Target, the bacterial DNA-invertase Hin: MEKAVCYVRVSTQEQALQGVSLEAQEERLRAYCTLQNLEIVAFFREEGVSASKPLHTRPEGKKLIEIVSKKQAAHVIALKLDRLFRDAIDALTCTRDWDQRGVSLHLVDMGGQTVNTATAMGRFFFSTMASFAELERNLIAERTTTALRHKKSHGEAYGPTPMGYDRAGDMLEANEEELGLIREMKSRREAGEPLRRIADWLNASGAPTKKGGRWYASTVSYVLQNALYS

Starting binder, a 75-residue minibinder: SRERAKRFFEEFEEIAEKGENTPEKVMELFERYGMYEAVEYLEFIIENIRNSSGFFEGFAKLYEKMMEFYEREMR

The two are predicted to dock like this:
């Protein structure tokens, strides 16, 4: 019988909500382990802990990670992604480390279905998430660069030049042609146009991205979410 | 059909092995296999990429649609 660790968590706010209780989660995870013929070697319960903290910084999460790193279990069982992880990057980083150690992640209720990272469907799900986690990572990097430039220079250019602006020595100056494109992109999106159609329009018009490449749905979304254009 | 589902997973694995599993390629693959609701949830995920609650909820919805496709094709 393969060995598993289970993890359940509720935030302080969630403690009052029906169906979210630690007891309800535990019942479901124990039933799952019985069905899958898994021996539970540890059951971790975090009460009043927000998902905003990475798993390894939580008191019980730290213990779970220690057991996994010591190879005392080959399966990690949780109800949903948001019981374990703060965000997509957190989930992918942790799951990849576990996969390299031969540890499977089981999510018992992802949209009414079970995810197991050792299965083809589970690998497909996390591979799909990886595509979007890379986008999230790029957005964070650009936001940090833009914020630092805005703070430090009040117009000094440092790092990648954002869409809508040009470098003029050490300064950023408005590029009215690019700002006009951004306004049109916003208008089309507010009217309900799909991101891919907006990208197609930009590509057909011959307008390159700031890096000189083609527009994709992710590129359009990235530009539209940038606070610089608020 | 079972064969159609098998081809879908083979195409995805090939893209992933080559490191070409970008959001755009994943959406294109879903469209070619008629998974239009999954594409809508992918767009929702992009819109909510900075909102962890929406991001995780979007992926749960996406997984549900992927499982519906799989079950339908395996019949």
């Amino acid at each position: 019988m393969e060995k598993a660790v289970c993890y359940v968590r509720v935030s302080t706010q969630e403690q009052a909500l029906q169906g979210v209780s630690l007891e309800a989660q535990e019942e479901r995870l124990r039933a799952y382990c019985t069905l899958q013929n898994l021996e539970i070697v540890a059951f971790f319960r975090e009460e009043g802990v927000s998902a905003s903290k990475p798993l390894h910084t939580r008191p019980e999460g730290k213990k779970l990670i220690e057991i996994v790193s010591k190879k005392q279990a080959a399966h990690v069982i949780a109800l949903k992604l948001d019981r374990l992880f703060r965000d997509a990057i957190d989930a992918l980083t942790c799951t990849r480390d576990w996969d390299q150690r031969g540890v499977s992640l089981h999510l018992v209720d992802m949209g009414g279905q079970t995810v197991n990272t050792a299965t083809a469907m589970g690998r497909f799900f996390f591979s799909t998430m990886a595509s979007f986690a890379e986008l999230e990572r790029n957005l964070i990097a650009e936001r940090t660069t833009t914020a630092l430039r805005h703070k430090k220079s009040h117009g000094e250019a440092y790092g990648p030049t954002p869409m809508g602006y040009d470098r003029a020595g050490d300064m950023l100056e408005a590029n009215e042609e690019e700002l006009g494109l951004i306004r049109e992109m916003k208008s089309r999106r507010e009217a309900g146009e799909p991101l891919r159609r907006i990208a197609d329009w930009l590509n057909a018009s011959g307008a390159p991205t700031k890096k000189g490449g083609r527009w994709y749905a992710s590129t359009v979304s990235y530009v539209l979410q940038n606070a610089l254009y608020s | 059909s079972r064969e159609r589902a098998k081809r879908f997973f083979e195409e995805f694995e090939e893209i992933a092995e080559k490191g070409e599993n970008t959001p755009e390629k994943v959406m294109e693959l879903f469209e070619r296999y008629g998974m239009y609701e999954a594409v809508e949830y992918l767009e929702f995920i992009i819109e909510n990429i900075r909102n962890s609650s929406g991001f995780f909820e979007g992926f749960a919805k996406l997984y549900e649609k992927m499982m519906e496709f799989y079950e339908r094709e395996m019949r």

The site was a largely hydrophobic, helical face of the target. Binder helix 1 placed F9 against target M121 and F12 against F124 and T128, while P23, L42 and I46 of helices 2 and 3 gathered around target F132. Along helix 4, binder F55 and F56 lay near target L81, D82, D87 and A88, and F59, Y63, M66 and M67 covered a patch including target Q113, V115, M121 and F125. All structures and binding effects described here came from computation, not measurement.

## Mutant 1: F12N/P23S

F12N/P23S was a predicted loss for binding relative to the starting design, the first incumbent. Binder F12 had rested against target F124 and T128, and P23 against F132. With small polar residues at both positions, the binder could not be placed reliably. Loss of nonpolar surface was a plausible cause, although neither mutation could be blamed individually.

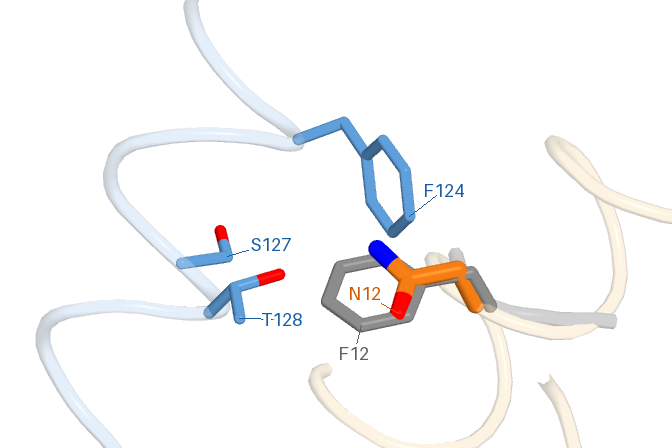
F12N laid onto the earlier pose near target F124, S127 and T128, with the old side chain gray, the new one orange and target residues blue. In every panel, a dashed line is a polar contact in that particular model; a bond that most other predictions lack is treated as absent in the text.

## Mutant 2: N21L

With N21L in place, the target was predicted to be engaged far better than by the incumbent. The binder's loop asparagine had only grazed target S127 and S131, whereas leucine settled against both, and binder F56 also reached target A91. Leucine probably covered this stretch of helix without the cost of burying an unpaired amide. This mutant became the incumbent.

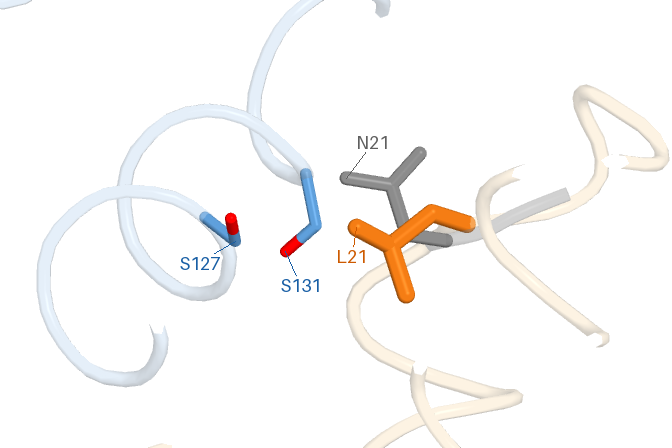
N21L beside target S127 and S131.

## Mutant 3: R50N/Y63F

Under R50N/Y63F, predicted affinity moved downward. Binder R50 had formed a salt bridge with target E142 and a hydrogen bond to Q225, while N50 held no stable contact. Without its hydroxyl, residue 63 lost a hydrogen bond to the target T114 backbone and lay against M121, F124, F125 and T128. The pose shifted, detaching binder E24 from target Y216 and S218. The pair was dropped.

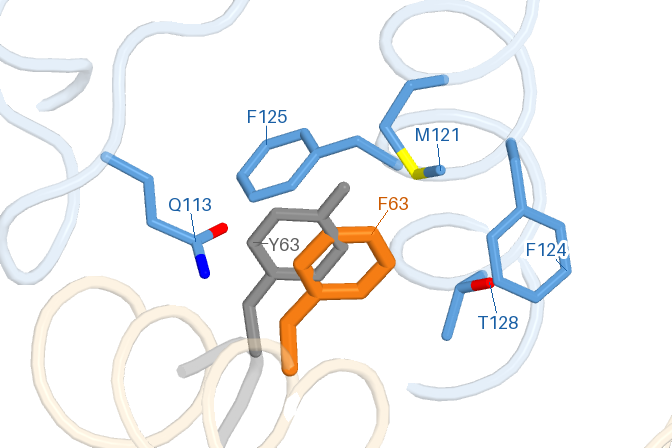
Y63F, with the old binder laid onto the new pose, near target Q113, M121, F124, F125 and T128.

## Mutant 4: P23Y

P23Y was a large predicted loss for binding. Binder P23 had fitted against target S131 and F132, but tyrosine found no lasting partner. The binder moved, pulling F8 and F12 off target F124 and F9 off M121. The large ring presumably could not occupy the space that suited a compact proline, and P23 was retained.

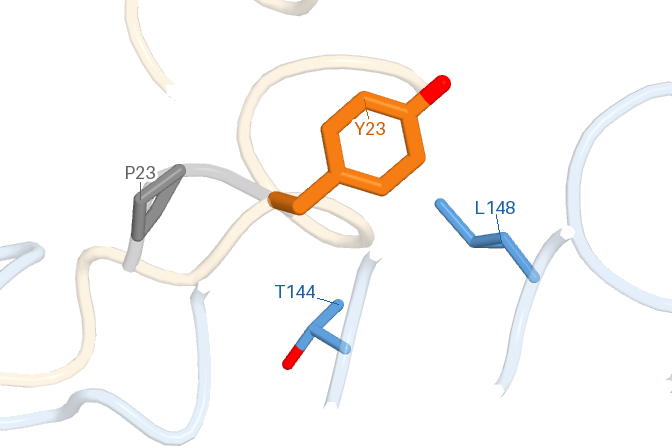
P23Y, with the old binder laid onto the new pose, near target T144 and L148.

## Mutant 5: R50N

With R50N alone, the target was predicted to be engaged about as well as by the incumbent, which stayed. Asparagine gave up the interactions with target L139, E142 and Q225, merely brushing R143 and Q225. The arginine's salt bridge therefore seemed to contribute little net benefit, as is common for charges that also interact well with water. R50N by itself did not account for the decline in mutant 3.

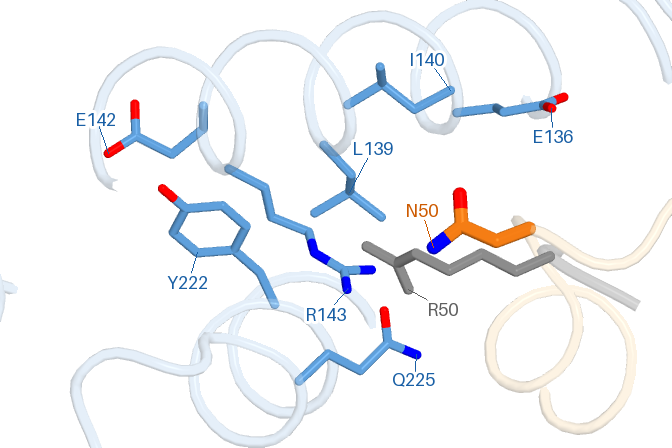
R50N among target L139, E142, R143 and Q225.

## Mutant 6: Y63F/E64Q

Under Y63F/E64Q, computed affinity fell. Binder F63 stayed against target Q113, V115 and F125 and added M121, but lacked the hydrogen bond to the T114 backbone. Q64 skimmed target G111, where E64 had made no consistent contact. Binder M66 also left target F125. The lost hydrogen bond may have mattered in this background, but the mutations were not separated, and the incumbent stood.

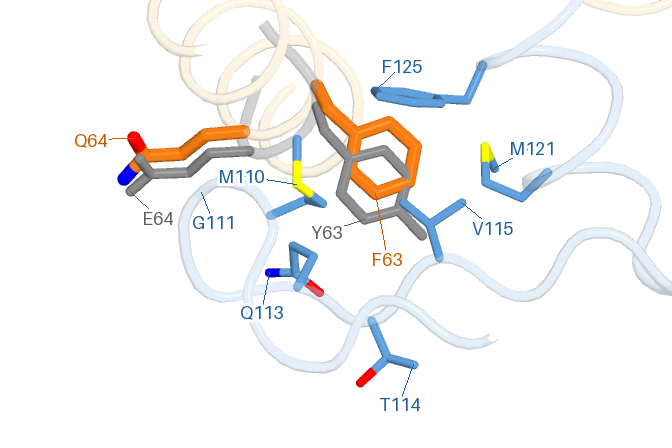
Y63F/E64Q near target G111, Q113, T114, V115, M121 and F125.

## Mutant 7: L42A/Y63F

L42A/Y63F was a predicted gain for binding and became the incumbent. Binder A42 still touched target F132, and F63 again exchanged T114 for M121. Binder P23 now reached target L135, and F55 reached M129 and F132. Since Y63F had twice accompanied a decline, the smaller residue at 42 may have let the helices settle differently around F132. L42A was not tested alone, however, and the new F55 contacts had also appeared in mutant 6.

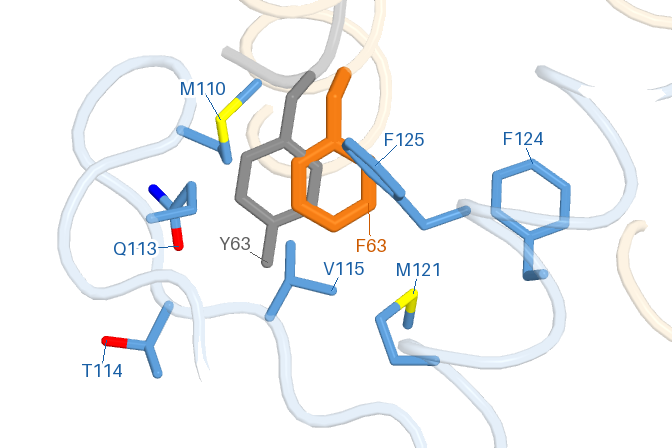
Y63F, with the old binder laid onto the new pose, near target Q113, T114, V115, M121 and F125.

## Mutant 8: F12Y/E64Q

With F12Y/E64Q in place, the target was predicted to be engaged better than by the incumbent, and both mutations were carried forward. Binder Y12 kept its ring against target F124 and added hydrogen bonds to T128 and to the backbone of F124 and T128. Residue 64 lay against target G111 both before and after. The new hydroxyl offered the more visible explanation, although its effect was not isolated.

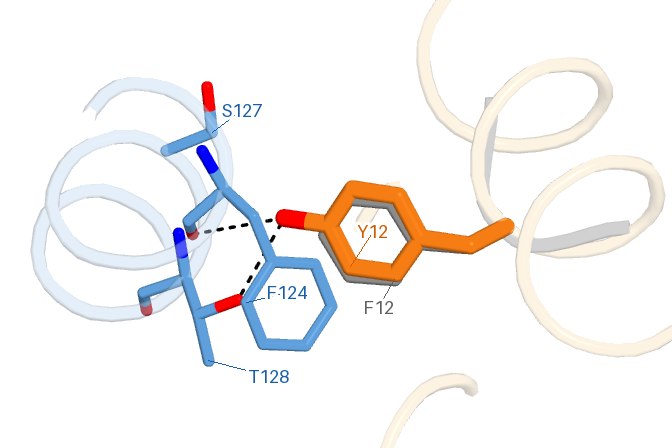
F12Y, with the old binder laid onto the new pose, beside target F124, S127 and T128.

## Mutant 9: F63Q

Under F63Q, the predicted affinity of the binder declined. Glutamine retained target V115 and F125 but no longer reached Q113 or M121. New contacts from binder V26 and F59 to target F132 did not compensate. A flexible polar side chain apparently filled this mostly nonpolar patch less well than an aromatic ring, and F63 was kept.

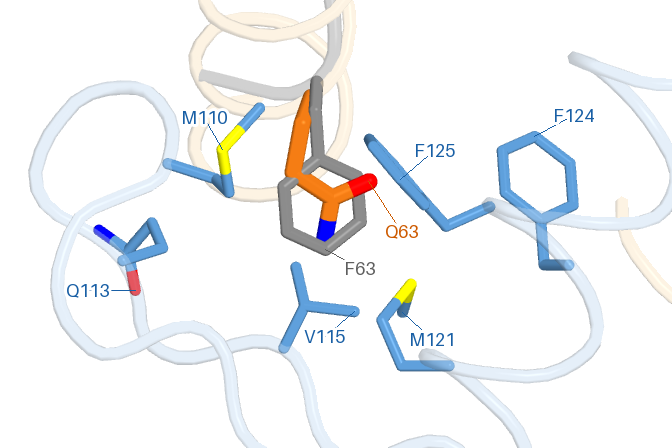
F63Q near target Q113, V115, M121 and F125.

## Mutant 10: E47S/F63I

E47S/F63I was a predicted loss for binding. Binder E47 had formed a salt bridge with target R189, touched L195 and hydrogen-bonded through its backbone to Q225, none of which serine maintained. I63 stayed in the nonpolar patch but traded target M121 for M110. The salt bridge from binder E31 to target R196 also disappeared. Either mutation could have been responsible, and neither was adopted.

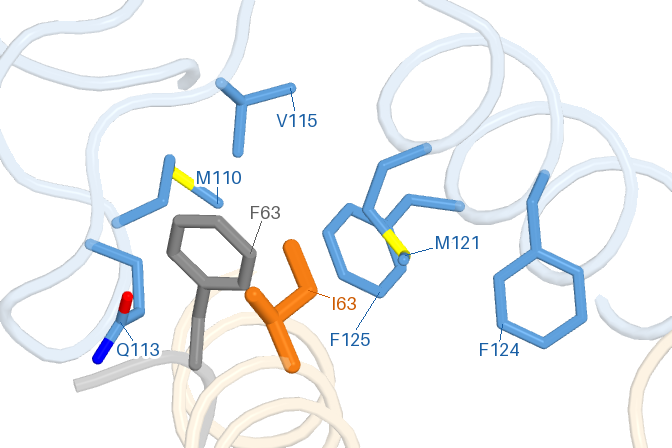
F63I near target M110, Q113, V115, M121 and F125.

## Mutant 11: A60F

With A60F in place, the target was predicted to be engaged far worse than by the incumbent. Binder A60 had sat against target M110, and phenylalanine extended to G111 as well. Along the same helix, however, F56 lost target F85, F63 lost Q113 and M66 lost M121. The bulky ring probably wedged helix 4 away from the surface, costing more than it added.

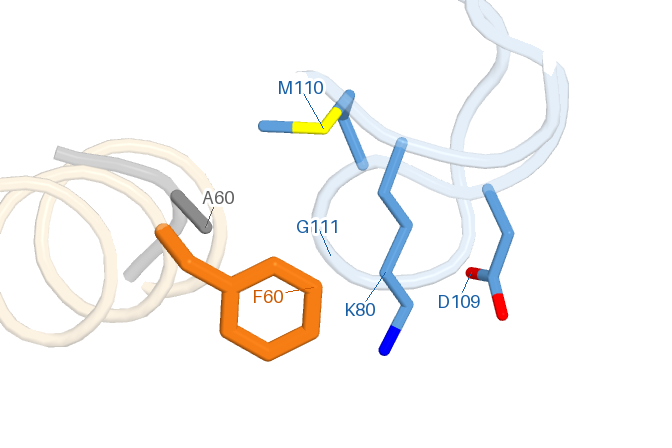
A60F near target K80, D109, M110 and G111.

## Mutant 12: E43I

Under E43I, computed affinity moved downward. Binder E43 had lain against target P194 and L195 and hydrogen-bonded to the backbone of L195 and R196. Isoleucine, whose side chain cannot form such bonds, only grazed target Y158 in a shifted pose. Binder E24 and E31 also lost their target partners, suggesting that E43 helped hold this side of the interface in register. It was retained.

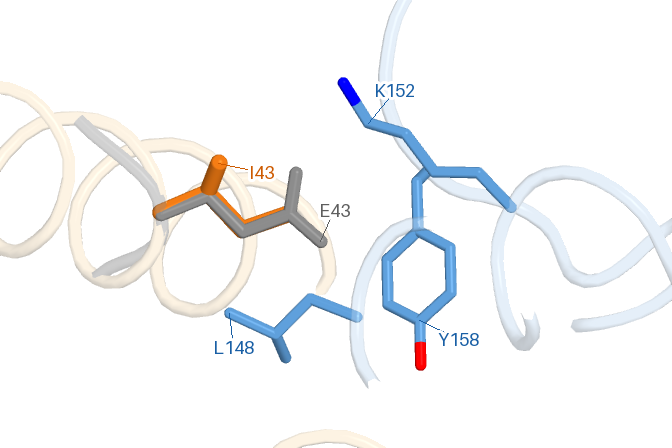
E43I, with the old binder laid onto the new pose, near target L148, K152 and Y158.

## Mutant 13: V39E/E43D

V39E/E43D was a large predicted loss for binding. Binder V39 had scarcely contacted target R196, whereas E39 formed a salt bridge with R197. D43 gained one with target R189 and kept P194 and L195, but lost the hydrogen bond to the R196 backbone. Binder R50 and M66 also left target R143 and M121. The shorter acid may have fitted less well, though the contacts did not explain so large a drop. The incumbent was unchanged.

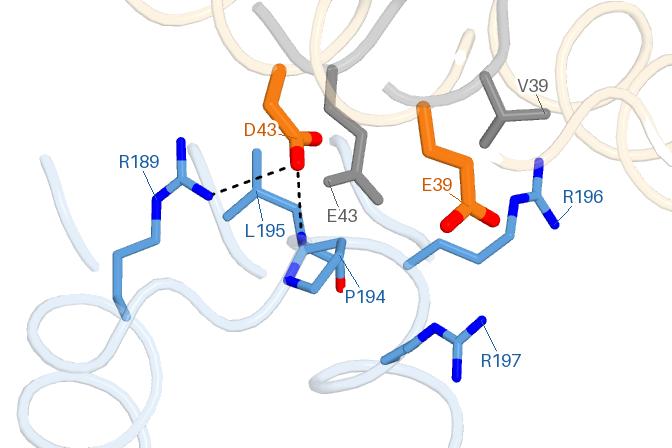
V39E/E43D beside target R189, P194, L195, R196 and R197.

## Mutant 14: I45M/R50E

With I45M/R50E in place, the target was predicted to be engaged much more weakly than by the incumbent. Binder M45 touched target F132, as isoleucine had. R50 had by now come to lie against the like-charged target R143, yet E50 formed no salt bridge there and only brushed I140. Binder I49 lost target L139, and Y12 lost its bond to the F124 backbone. Nearby target acids E136 and E142 might have disfavored glutamate, but the flexible methionine could also have contributed.

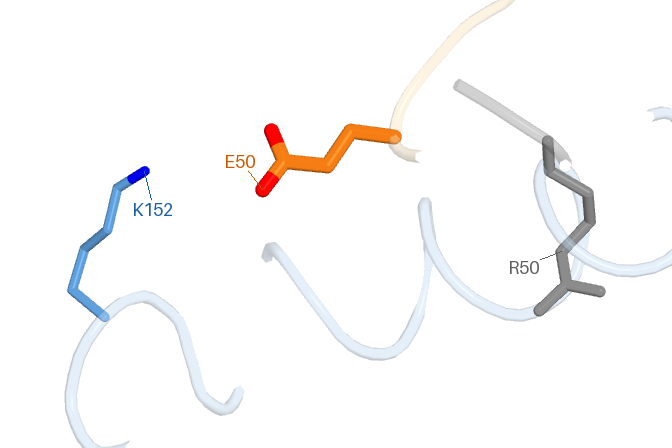
R50E, with the old binder laid onto the new pose, shown with target K152.

## Mutant 15: L21Q/E24A

Under L21Q/E24A, predicted affinity fell sharply. Binder Q21 made a hydrogen bond through its backbone to target S131 but lost leucine's close fit against S127 and S131. A24 abandoned both target Y216 and the hydrogen bond to S218. The pose shifted, and the salt bridge from binder E31 to target R196 broke. The result agreed with a preference for leucine at 21, although E24A could have shared the blame. Both were discarded.

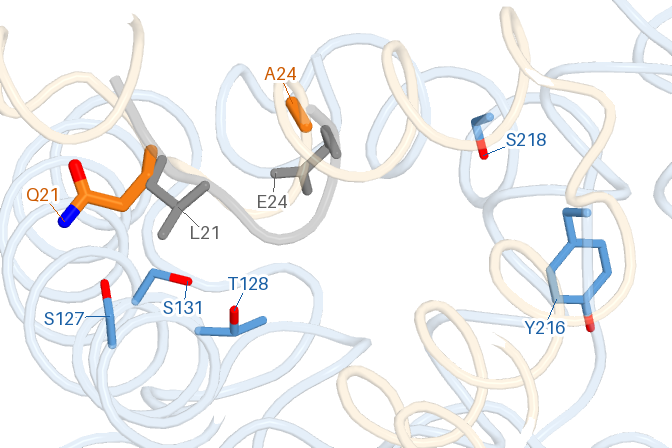
L21Q/E24A near target S127, S131, Y216 and S218.

## Mutant 16: E11V/F63Y

E11V/F63Y was a predicted loss for binding and was not kept. Binder residue 11 had no persistent target contact in either form. Y63 recovered its hydrogen bond to the target T114 backbone but gave up M121. That exchange may have been unfavorable in this background, or valine, a poor helix former, may have weakened binder helix 1.

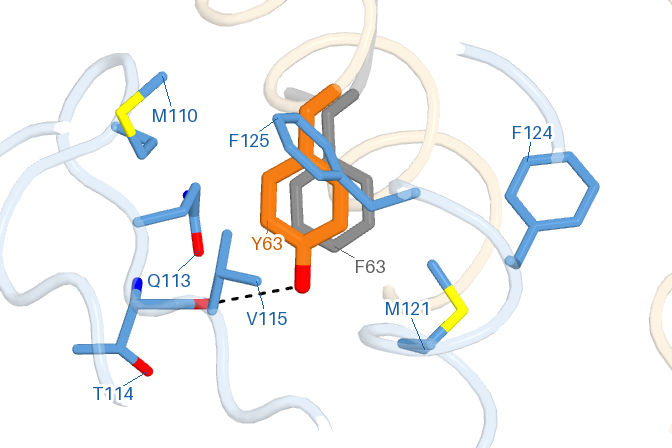
F63Y near target Q113, T114, V115, M121 and F125.

## Mutant 17: F9L/F55M

With F9L/F55M in place, the target was predicted to be engaged far worse than by the incumbent. Binder L9 kept target M121 but fell short of F124. F55 had spanned target A88, M129 and F132, whereas methionine only skimmed F132 and E136. Both replacements were hydrophobic, so the size and shape of one or both rings probably mattered. The phenylalanines stayed.

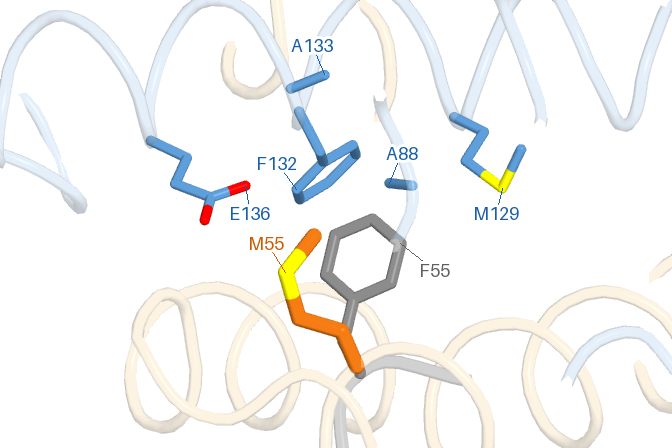
F55M near target A88, M129, F132 and E136.

## Mutant 18: L21H/M67Y

Under L21H/M67Y, computed affinity moved downward. Binder H21 hydrogen-bonded to target S127 and S131 and still lay against S131, while Y67 kept target Q113 but lost M121. Binder E24 lost its bond to target S218, and E43 left P194. The added polar contacts apparently did not offset these losses, which could not be assigned to either mutation.

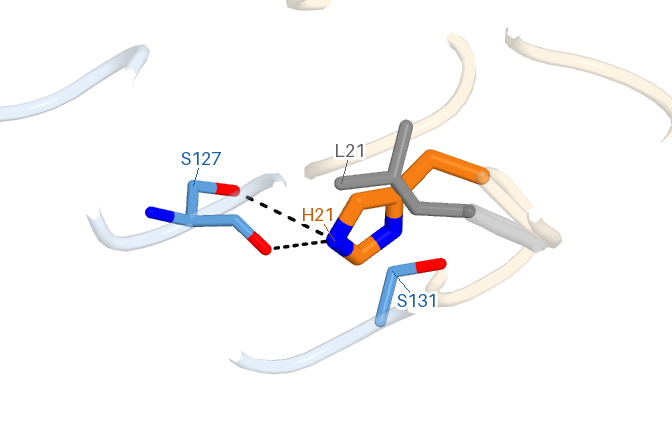
L21H, with the old binder laid onto the new pose, beside target S127 and S131.

## Final design and preferences of the target

The best design was mutant 8, carrying F12Y/N21L/L42A/Y63F/E64Q. It was predicted to bind far better than the starting design, with a confidently modelled interface.

Final binder: SRERAKRFFEEYEEIAEKGELTPEKVMELFERYGMYEAVEYAEFIIENIRNSSGFFEGFAKLFQKMMEFYEREMR

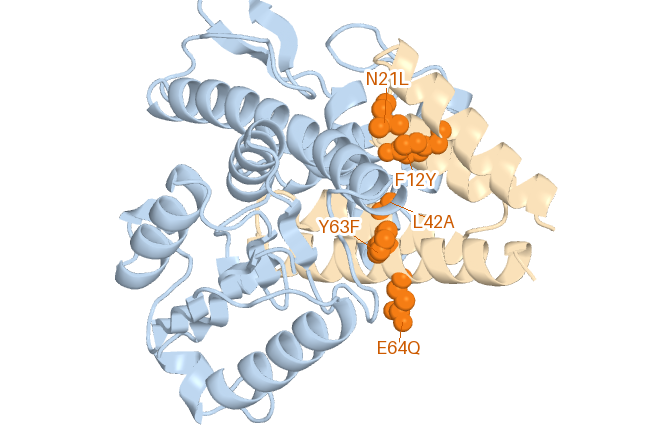
The whole final complex, with the target pale blue, the binder pale orange and side chains that differ from the start shown as orange spheres.

The predictions favored an aromatic core, with binder F9, F55, F56, F59 and F63 covering the target surface around A88, V115, M121, F124, F125, M129 and F132. Leucine at binder position 21, against target S127 and S131, gave the only gain traced to a single mutation. Tyrosine at 12, bonding to target T128, and alanine at 42, beside F132, were favored as members of pairs. At 63 an aromatic ring was preferred, with the choice of phenylalanine or tyrosine apparently depending on the other mutations present.

Beside this core, the models favored glutamate at binder position 43, bonded to the target L195 and R196 backbone. Binder E24, E31 and E47 supplied further links to target S218, R196 and R189, though their individual worth was not established. Position 50 tolerated asparagine when tested alone.

The predictions argued against bulky rings at the compact binder positions 23 and 60, glutamine at 63 and isoleucine at 43. Paired mutations also cautioned against polar residues at 21, an acid at 50 and removal of the rings at 9, 12 or 55. Additional salt bridges or hydrogen bonds were no assurance of better predicted binding when existing contacts were disturbed.